Side-chain replacements in a nanobody against RRP5

The target is the S1 motif domain of the Arabidopsis thaliana rRNA biogenesis protein RRP5: GDIFDEAKVVRIDKSGLLLELPSKPTPTPAYVSTYDAAGDEVTKLEKKFKEGNHIRVRVLGLKQMEGLAVGTLK

The starting nanobody, numbered sequentially rather than by an antibody scheme, is: EVQLVESGGGLVQPGGSLTLSCAASGFTFSTALMAWYRQAPGKKRELVAGVPGGGLAMYMDSVKGRFTISRDNAKNSVYLQMNSLRAEDTAVYYCAAIDVRNPDLGYWGQGTLVTVSS

The predicted pose of the binder on its target:
Amino acid sequence: GDIFDEAKVVRIDKSGLLLELPSKPTPTPAYVSTYDAAGDEVTKLEKKFKEGNHIRVRVLGLKQMEGLAVGTLK
Amino acid sequence: EVQLVESGGGLVQPGGSLTLSCAASGFTFSTALMAWYRQAPGKKRELVAGVPGGGLAMYMDSVKGRFTISRDNAKNSVYLQMNSLRAEDTAVYYCAAIDVRNPDLGYWGQGTLVTVSS
Repeated sequence: GDIFDEAKVVRIDKSGLLLELPSKPTPTPAYVSTYDAAGDEVTKLEKKFKEGNHIRVRVLGLKQMEGLAVGTLK
Repeated sequence: EVQLVESGGGLVQPGGSLTLSCAASGFTFSTALMAWYRQAPGKKRELVAGVPGGGLAMYMDSVKGRFTISRDNAKNSVYLQMNSLRAEDTAVYYCAAIDVRNPDLGYWGQGTLVTVSS
């Protein structure tokens, strides 16, 4: 499906979030830009998200480059 | 037309280092998600590392701590610094670009061969 309810926040910086999607047999990395995470490009993401937390993410597009996803938090 | 041209591959001894480069043209580089993949003989192509336009690099576990991906948006280039190379790193390495606004659109370079052998 396009939605993962339990994606793990792995890293946070000013440009976006790096997540792990709970796929098998190994987790899939996913990138979410600051705009897709917060609705703007200036929000300090470390004030809204913490490494290790699990969040809901929607994967964009119908086809991913092998093993690497792009997502949005709505 | 989109072009991704890899260079820097070669023969290296285990424990050695090599830097791969990828020159990009024909698309908006600064917003693309850039990645390196590799394909060893008889194996599926696999992700090695990725870096979006904002620079938040990501790495597969097999290369963490040994490889560093970077990009230079002024030169439309992405790089892979490979250190502490092992025989299992032998592969054709491919530069890839993903359009984050239309992720069904992706582009591949033709690859550069890295051989790690004593």

All structures here, and all verdicts of stronger, weaker or unchanged binding, are computed rather than measured.

What does Ala35→Met do in the binder's CDR1? It is computed to be unfavorable. Alanine only grazes target Leu68, and with methionine the complex cannot be modelled reliably. The longer side chain may lack room, but there are no new contacts to confirm this.

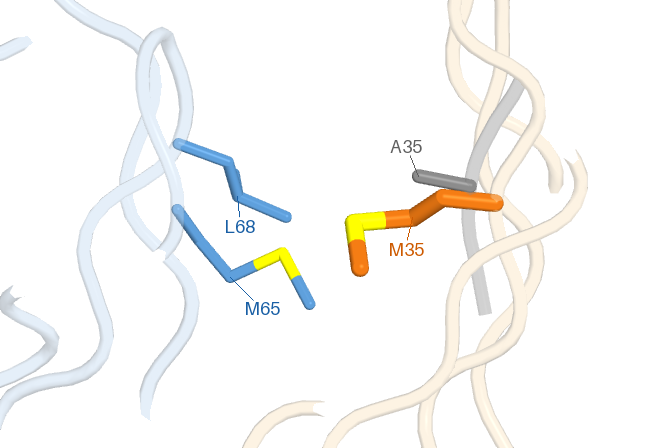
Ala35→Met near target Met65 and Leu68, with the old side chain gray, the new one orange and target residues blue. Only one of the repeated predictions is pictured each time, with dashes for its possible hydrogen bonds; some don't hold up in repeat predictions, and the text doesn't count them.

How does an aromatic ring fare at the same position, with Ala35→Tyr? The predicted loss is large. The light contact with target Leu68 again gives way to an uncertain binding arrangement. That rigid, bulky tyrosine fares worse than flexible methionine suggests a tight space, and Ala35 stays.

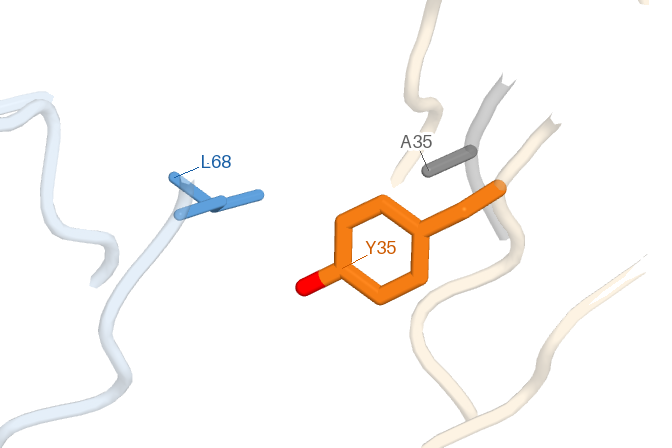
Ala35→Tyr beside target Leu68.

What follows from Gly55→Leu in CDR2 together with Asp104→Glu in CDR3? Predicted binding is about unchanged. Gly55 has no steady partner, whereas the leucine's backbone hydrogen-bonds to target Asp13, and binder Leu33 and Leu56 gain packing on target Tyr31. However, Asp104's hydrogen bonds to the backbone of target Leu62 and Lys63 give way to glancing contacts from the longer glutamate. These effects may cancel, and neither replacement is kept.

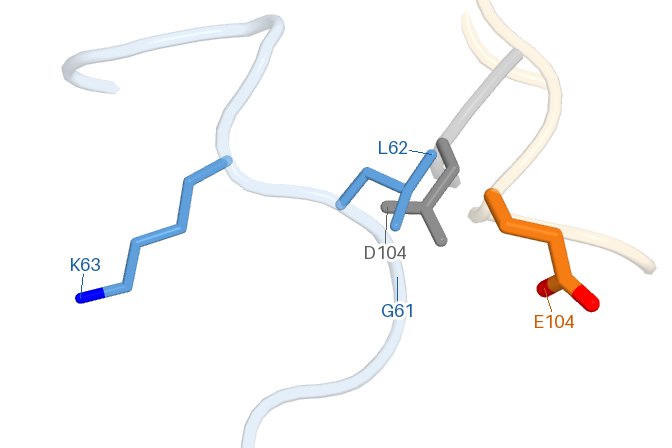
Asp104→Glu with target Gly61, Leu62 and Lys63.

What happens when Gly54→Asp in CDR2 is paired with Ile98→Ala in CDR3? The pair is computed to be unfavorable. In the starting binder, the Gly54 backbone hydrogen-bonds to target Ser15, and Ile98 rests against target Met65. The new design yields no dependable structure, so the loss cannot be traced to either the added charge or the smaller hydrophobic side chain.

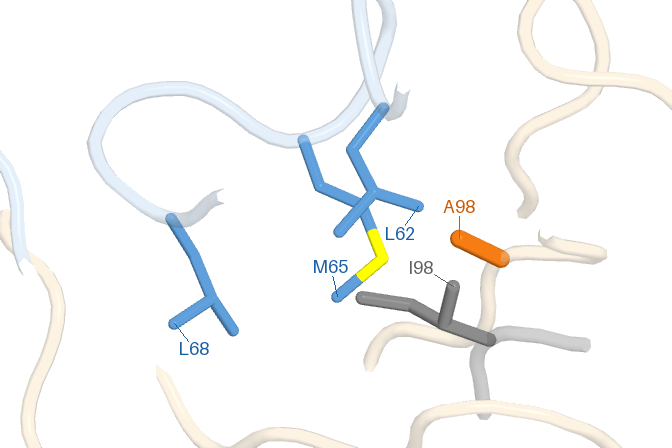
Ile98→Ala among target Leu62, Met65 and Leu68.

How does Gly54→Asn do on its own? It brings a predicted loss. The backbone hydrogen bond to target Ser15 fades to a faint contact, and nearby binder Leu56 stops packing against target Asp13 and Leu18. Glycine allows backbone shapes that other residues adopt less easily, so a side chain here may shift the loop.

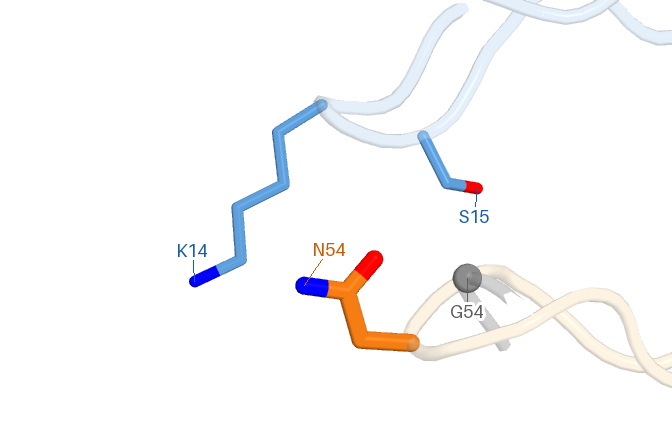
Gly54→Asn beside target Lys14 and Ser15.

What is the effect of Pro103→Ile and Gly106→Val, both in CDR3? They are computed to be strongly unfavorable. Pro103 lies against target Leu60 and Gly61, while Gly106 brushes target Met65. After the replacements, the binder cannot be placed with confidence. Exchanging proline and glycine for branched residues could reshape the loop, though their separate effects are unknown.

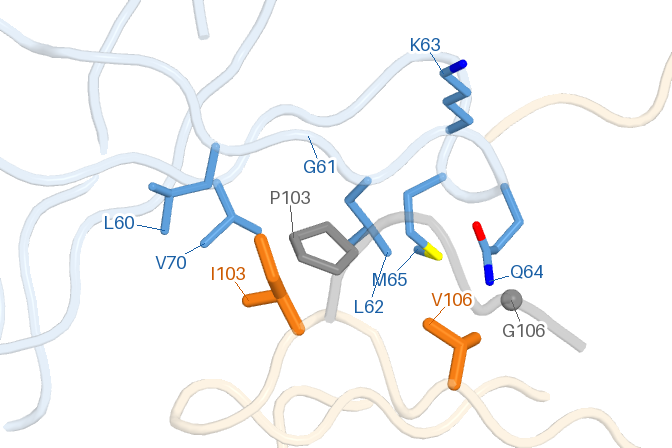
Pro103→Ile and Gly106→Val along target Leu60 to Met65, with Val70.

How does CDR2 respond to Leu56→Lys with Ala57→Val? The result is a large predicted loss. Leu56 packs against target Arg11, Asp13 and Leu18, and Ala57 lightly meets Arg11 and Leu18. No trustworthy model of the new complex emerges. Lysine might pair with the target's aspartate, but it would also bring positive charge near an arginine and a leucine, which is one possible cost.

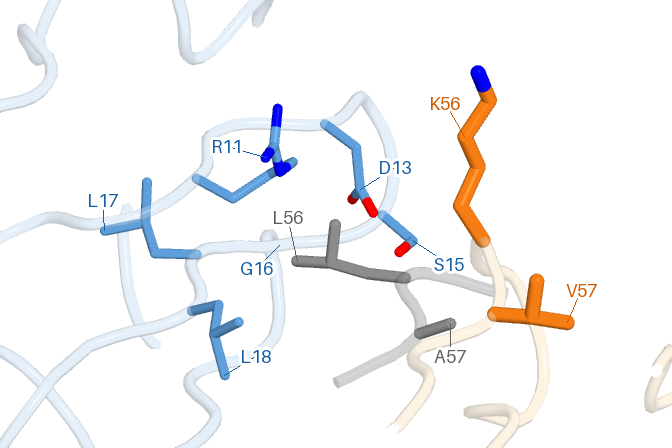
Leu56→Lys and Ala57→Val near target Arg11, Asp13 and Leu18.

What comes of adding acidic residues to CDR2 through Pro52→Asp and Gly54→Asp? The design is computed to be roughly neutral and is not carried forward. Asp52 keeps proline's packing on target Tyr31 and adds a hydrogen bond to it. Asp54 packs against target Lys14 and Ser15, bonding to both the side chain and backbone of the serine that Gly54 held. Yet both aspartates sit near target Asp13, and repulsion may offset the new bonds.

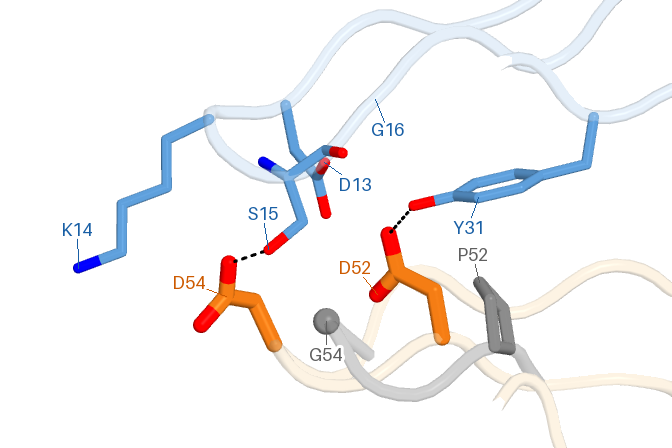
Pro52→Asp and Gly54→Asp with target Asp13, Lys14, Ser15 and Tyr31.

What does Pro52→Asp do with Gly54 left in place? It gives a predicted gain and becomes the best design so far. Where proline only packs against target Tyr31, aspartate also hydrogen-bonds to that residue and to target Ser15. Binder Leu33 and Leu56 close in on the tyrosine, although Leu56 leaves target Leu18. The comparison suggests that Asp54 cancels this benefit in the previous design.

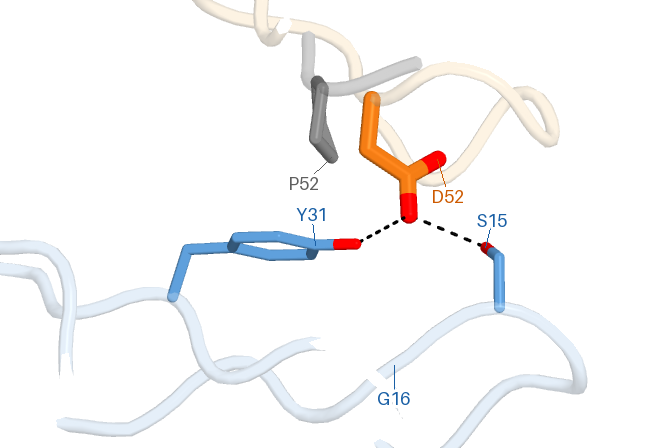
Pro52→Asp beside target Ser15, Gly16 and Tyr31.

With Asp52 carried forward, how does Pro103→Leu fare? This replacement is computed to be unfavorable. Proline now contacts target Leu60 and Val70, and leucine keeps both while reaching target Leu62. The contacts therefore do not explain the loss. Proline's ring restricts the backbone, and it may help hold CDR3 in a suitable shape.

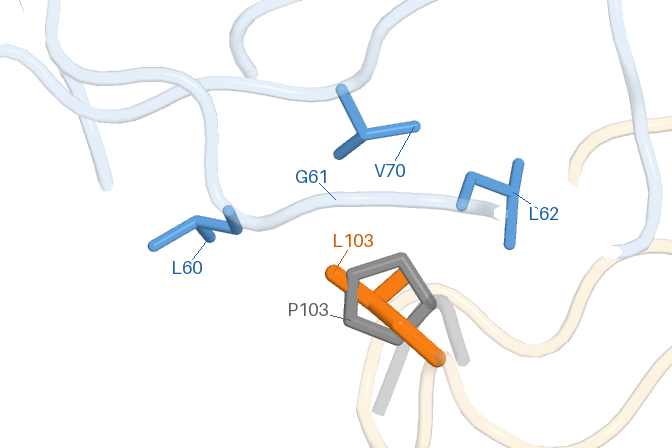
Pro103→Leu with target Leu60, Gly61, Leu62 and Val70.

What changes with Ile98→Phe? A loss is predicted. Both side chains pack against target Met65, but with phenylalanine present, binder Trp108 loses that methionine and binder Leu33 loses target Tyr31. Although some contacts appear elsewhere, including binder Arg101 against target Tyr35, the larger ring may disturb the fit around Met65.

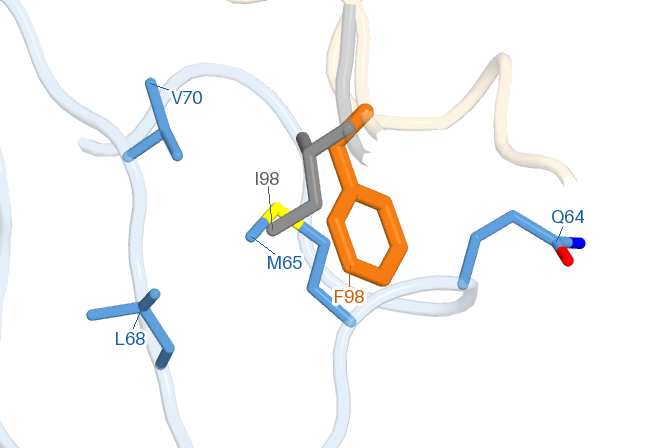
Ile98→Phe among target Gln64, Met65, Leu68 and Val70.

What do Asp52→Leu and Gly55→Asn do together? They are computed to be favorable, and both enter the best design so far. Leucine gives up aspartate's hydrogen bonds but packs against target Ser15 and Tyr31. Position 55, previously without a steady contact, now bonds through its backbone to target Arg11. The backbone of binder Gly50 also bonds to target Tyr31, and binder Leu56 gains target Gly16 and Leu18. A better-seated CDR2 may outweigh packing lost elsewhere, though neither replacement can take sole credit.

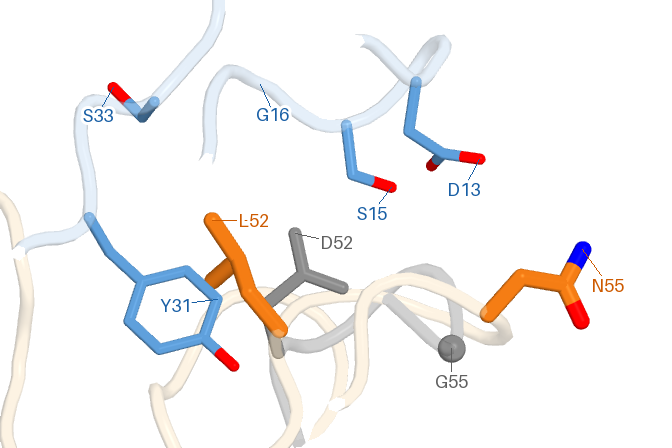
Asp52→Leu and Gly55→Asn near target Asp13, Ser15 and Tyr31.

How does this design respond to Met58→Ile in CDR2 with Pro103→Leu? It suffers a large predicted loss. Met58 packs against target Leu18, Pro29 and Tyr31, with a backbone hydrogen bond to the tyrosine. Isoleucine retains only Leu18 and Pro29, and binder Gly50 also loses its bond to target Tyr31. Leu103 adds target Leu62 as before. A looser hold on the tyrosine plausibly compounds the cost of removing proline.

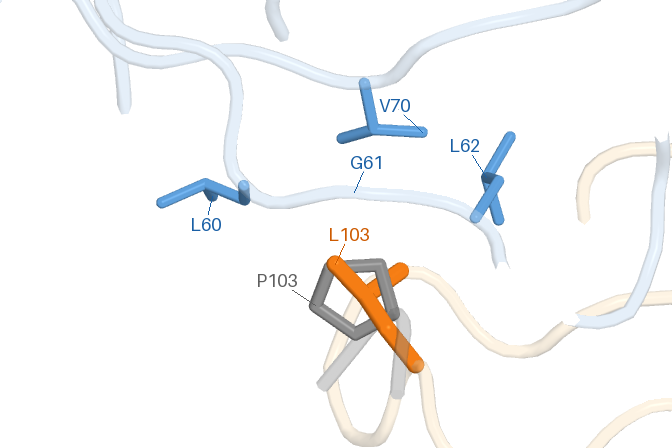
Pro103→Leu against target Leu60, Gly61, Leu62 and Val70.

What if Pro103→Leu comes with Leu52→Asp instead? This pair is computed to be strongly unfavorable. Leu103 meets target Leu60 and Val70 just as proline does. Asp52 recovers its hydrogen bonds to target Ser15 and Tyr31, but the backbone bonds from binder Gly50 to target Tyr31 and binder Asn55 to target Arg11 disappear. A residue that helps in an earlier design may suit the present loop less well, although Leu103 clouds the comparison.

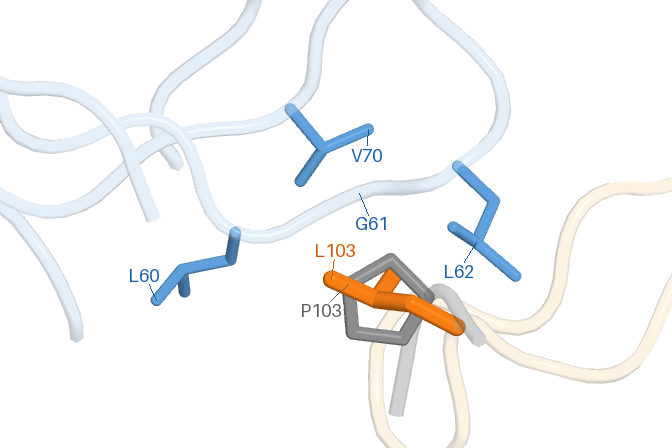
Pro103→Leu beside target Leu60, Gly61, Leu62 and Val70.

What results from combining Met58→Ile with Ile98→Ala? The outcome is a predicted loss. Ile58 picks up target Leu68 but again gives up both packing and a backbone bond to target Tyr31. Ile98's packing on target Met65 shrinks to alanine's light contact with Leu62 and Met65. Either change could contribute, and neither is retained.

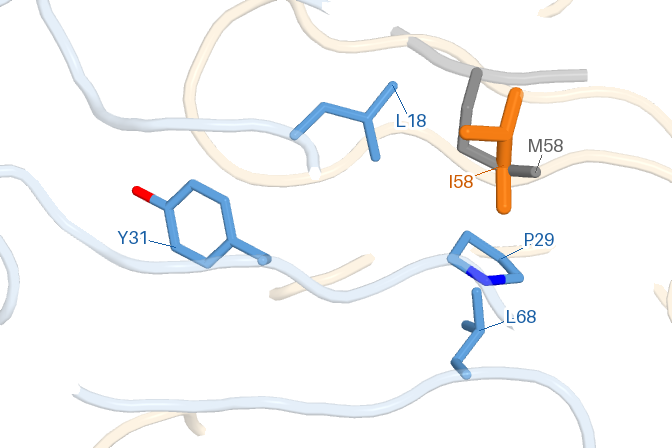
Met58→Ile among target Leu18, Pro29, Tyr31 and Leu68.

How does Ile98→Ala fare alongside Gly106→Glu? The combination is a predicted gain and becomes the best design so far. Where glycine merely skims target Met65, glutamate lies along target Leu62 to Met65 and hydrogen-bonds to the backbone of Lys63, Gln64 and Met65. A carboxylate is well suited to accepting bonds from backbone NH groups. Ala98 keeps the packing on target Met65 and adds Leu62, while binder Trp108 gains a bond to target Gln64. Alanine may make room for glutamate, but their contributions are not separated.

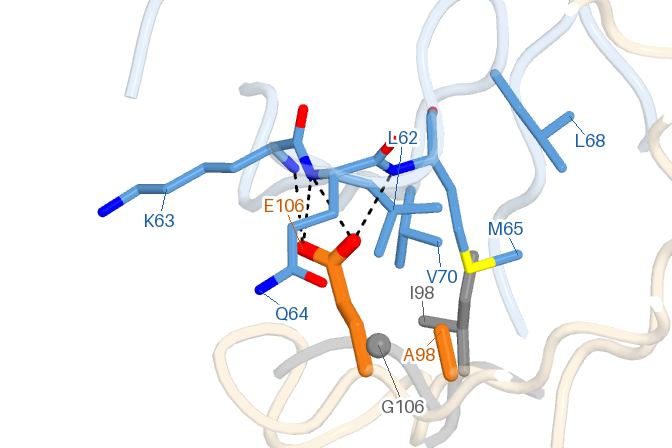
Ile98→Ala and Gly106→Glu with target Leu62, Lys63, Gln64 and Met65.

What is the effect of Leu33→Arg in CDR1 with Glu106→Phe? A large loss is predicted, and the binder's position becomes uncertain. Leu33 sits against target Tyr31 and Leu68, a largely nonpolar surface that probably suits a charge poorly. Phenylalanine's side chain cannot reproduce glutamate's hydrogen bonds to the target backbone. Either mismatch could be responsible.

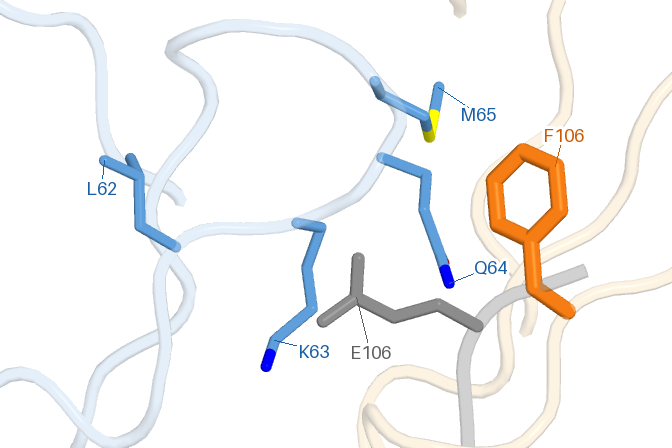
Glu106→Phe along target Leu62, Lys63, Gln64 and Met65.

What happens with Ala35→Ile in CDR1 and Val100→Trp in CDR3? The design is computed to be unfavorable. Isoleucine turns faint contacts with target Met65 and Leu68 into packing, and tryptophan keeps valine's contact with target Val70 while hydrogen-bonding to target Ser33 and Asp36. However, binder Ala96, Ala98 and Glu106 lose packing on target Met65, Leu62 and Gln64, respectively. The added bulk may make new contacts at the expense of more useful ones.

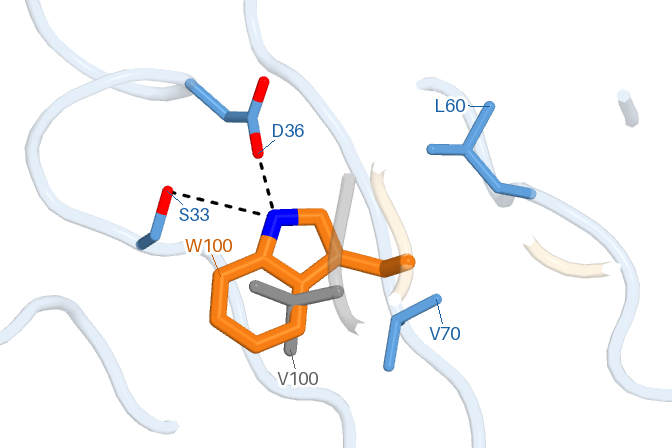
Val100→Trp near target Ser33, Asp36, Leu60 and Val70.

How do the charge changes Leu56→Arg and Arg101→Glu play out? They bring a large predicted loss. Leu56 spans target Arg11, Asp13, Gly16, Leu17, Leu18 and Tyr31. Arginine forms a salt bridge with Asp13, but abandons much of that surface and lies near the like charge of Arg11, while neighboring CDR2 backbone bonds vanish. In CDR3, Arg101 packs against target Tyr35 and pairs with target Glu41, whereas glutamate finds no lasting partner, perhaps because it is repelled.

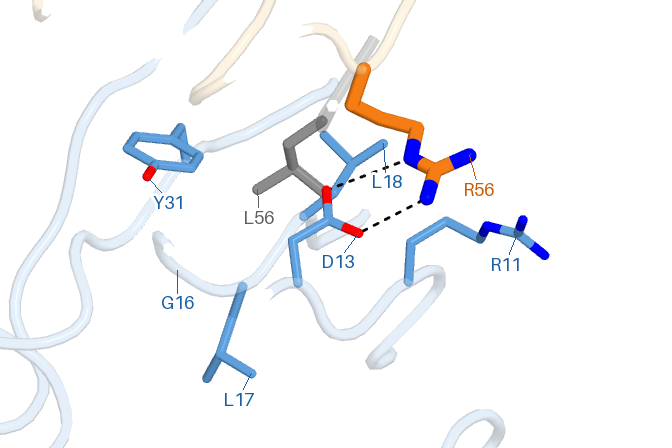
Leu56→Arg with target Arg11, Asp13, Leu18 and Tyr31.

The best design overall carries Pro52→Leu, Gly55→Asn, Ile98→Ala and Gly106→Glu. It shows a large predicted gain over the start, with a confidently modelled interface. Its sequence is: EVQLVESGGGLVQPGGSLTLSCAASGFTFSTALMAWYRQAPGKKRELVAGVLGGNLAMYMDSVKGRFTISRDNAKNSVYLQMNSLRAEDTAVYYCAAADVRNPDLEYWGQGTLVTVSS

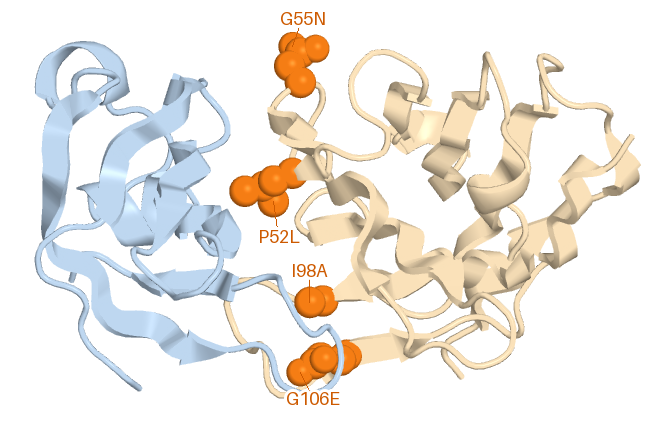
The final complex, with the target pale blue, the binder pale orange and side chains that differ from the start as orange spheres.

The predictions favor a binder that fits closely around target Tyr31 and the surface from Arg11 to Leu18. Hydrophobic side chains at binder Leu33, Leu52, Leu56 and Met58 supply the packing, while the backbones of Gly50 and Asn55 through Met58 supply hydrogen bonds. Glycine remains the preferred residue among those tried at binder position 54.

Along the target loop from Leu62 to Leu68, the predictions favor binder Glu106 as a hydrogen-bond acceptor for the target backbone, paired with a small Ala98. Binder Tyr37, Ala96 and Trp108 surround target Met65, and binder Leu47 covers target Leu68. Elsewhere in CDR3, the favored design keeps Val100 against target Val70, a positive Arg101 opposite target Glu41, and a rigid Pro103 against target Leu60.

The computed results argue against enlarging binder position 35, putting phenylalanine at 98 or replacing Pro103. Less directly, since the evidence comes from paired replacements, they disfavor positive charge at 33 or 56, isoleucine at 58, tryptophan at 100, negative charge at 101 and hydrophobic side chains at 106. Added contacts tend to be favored only when the existing fit around target Tyr31 and Met65 survives.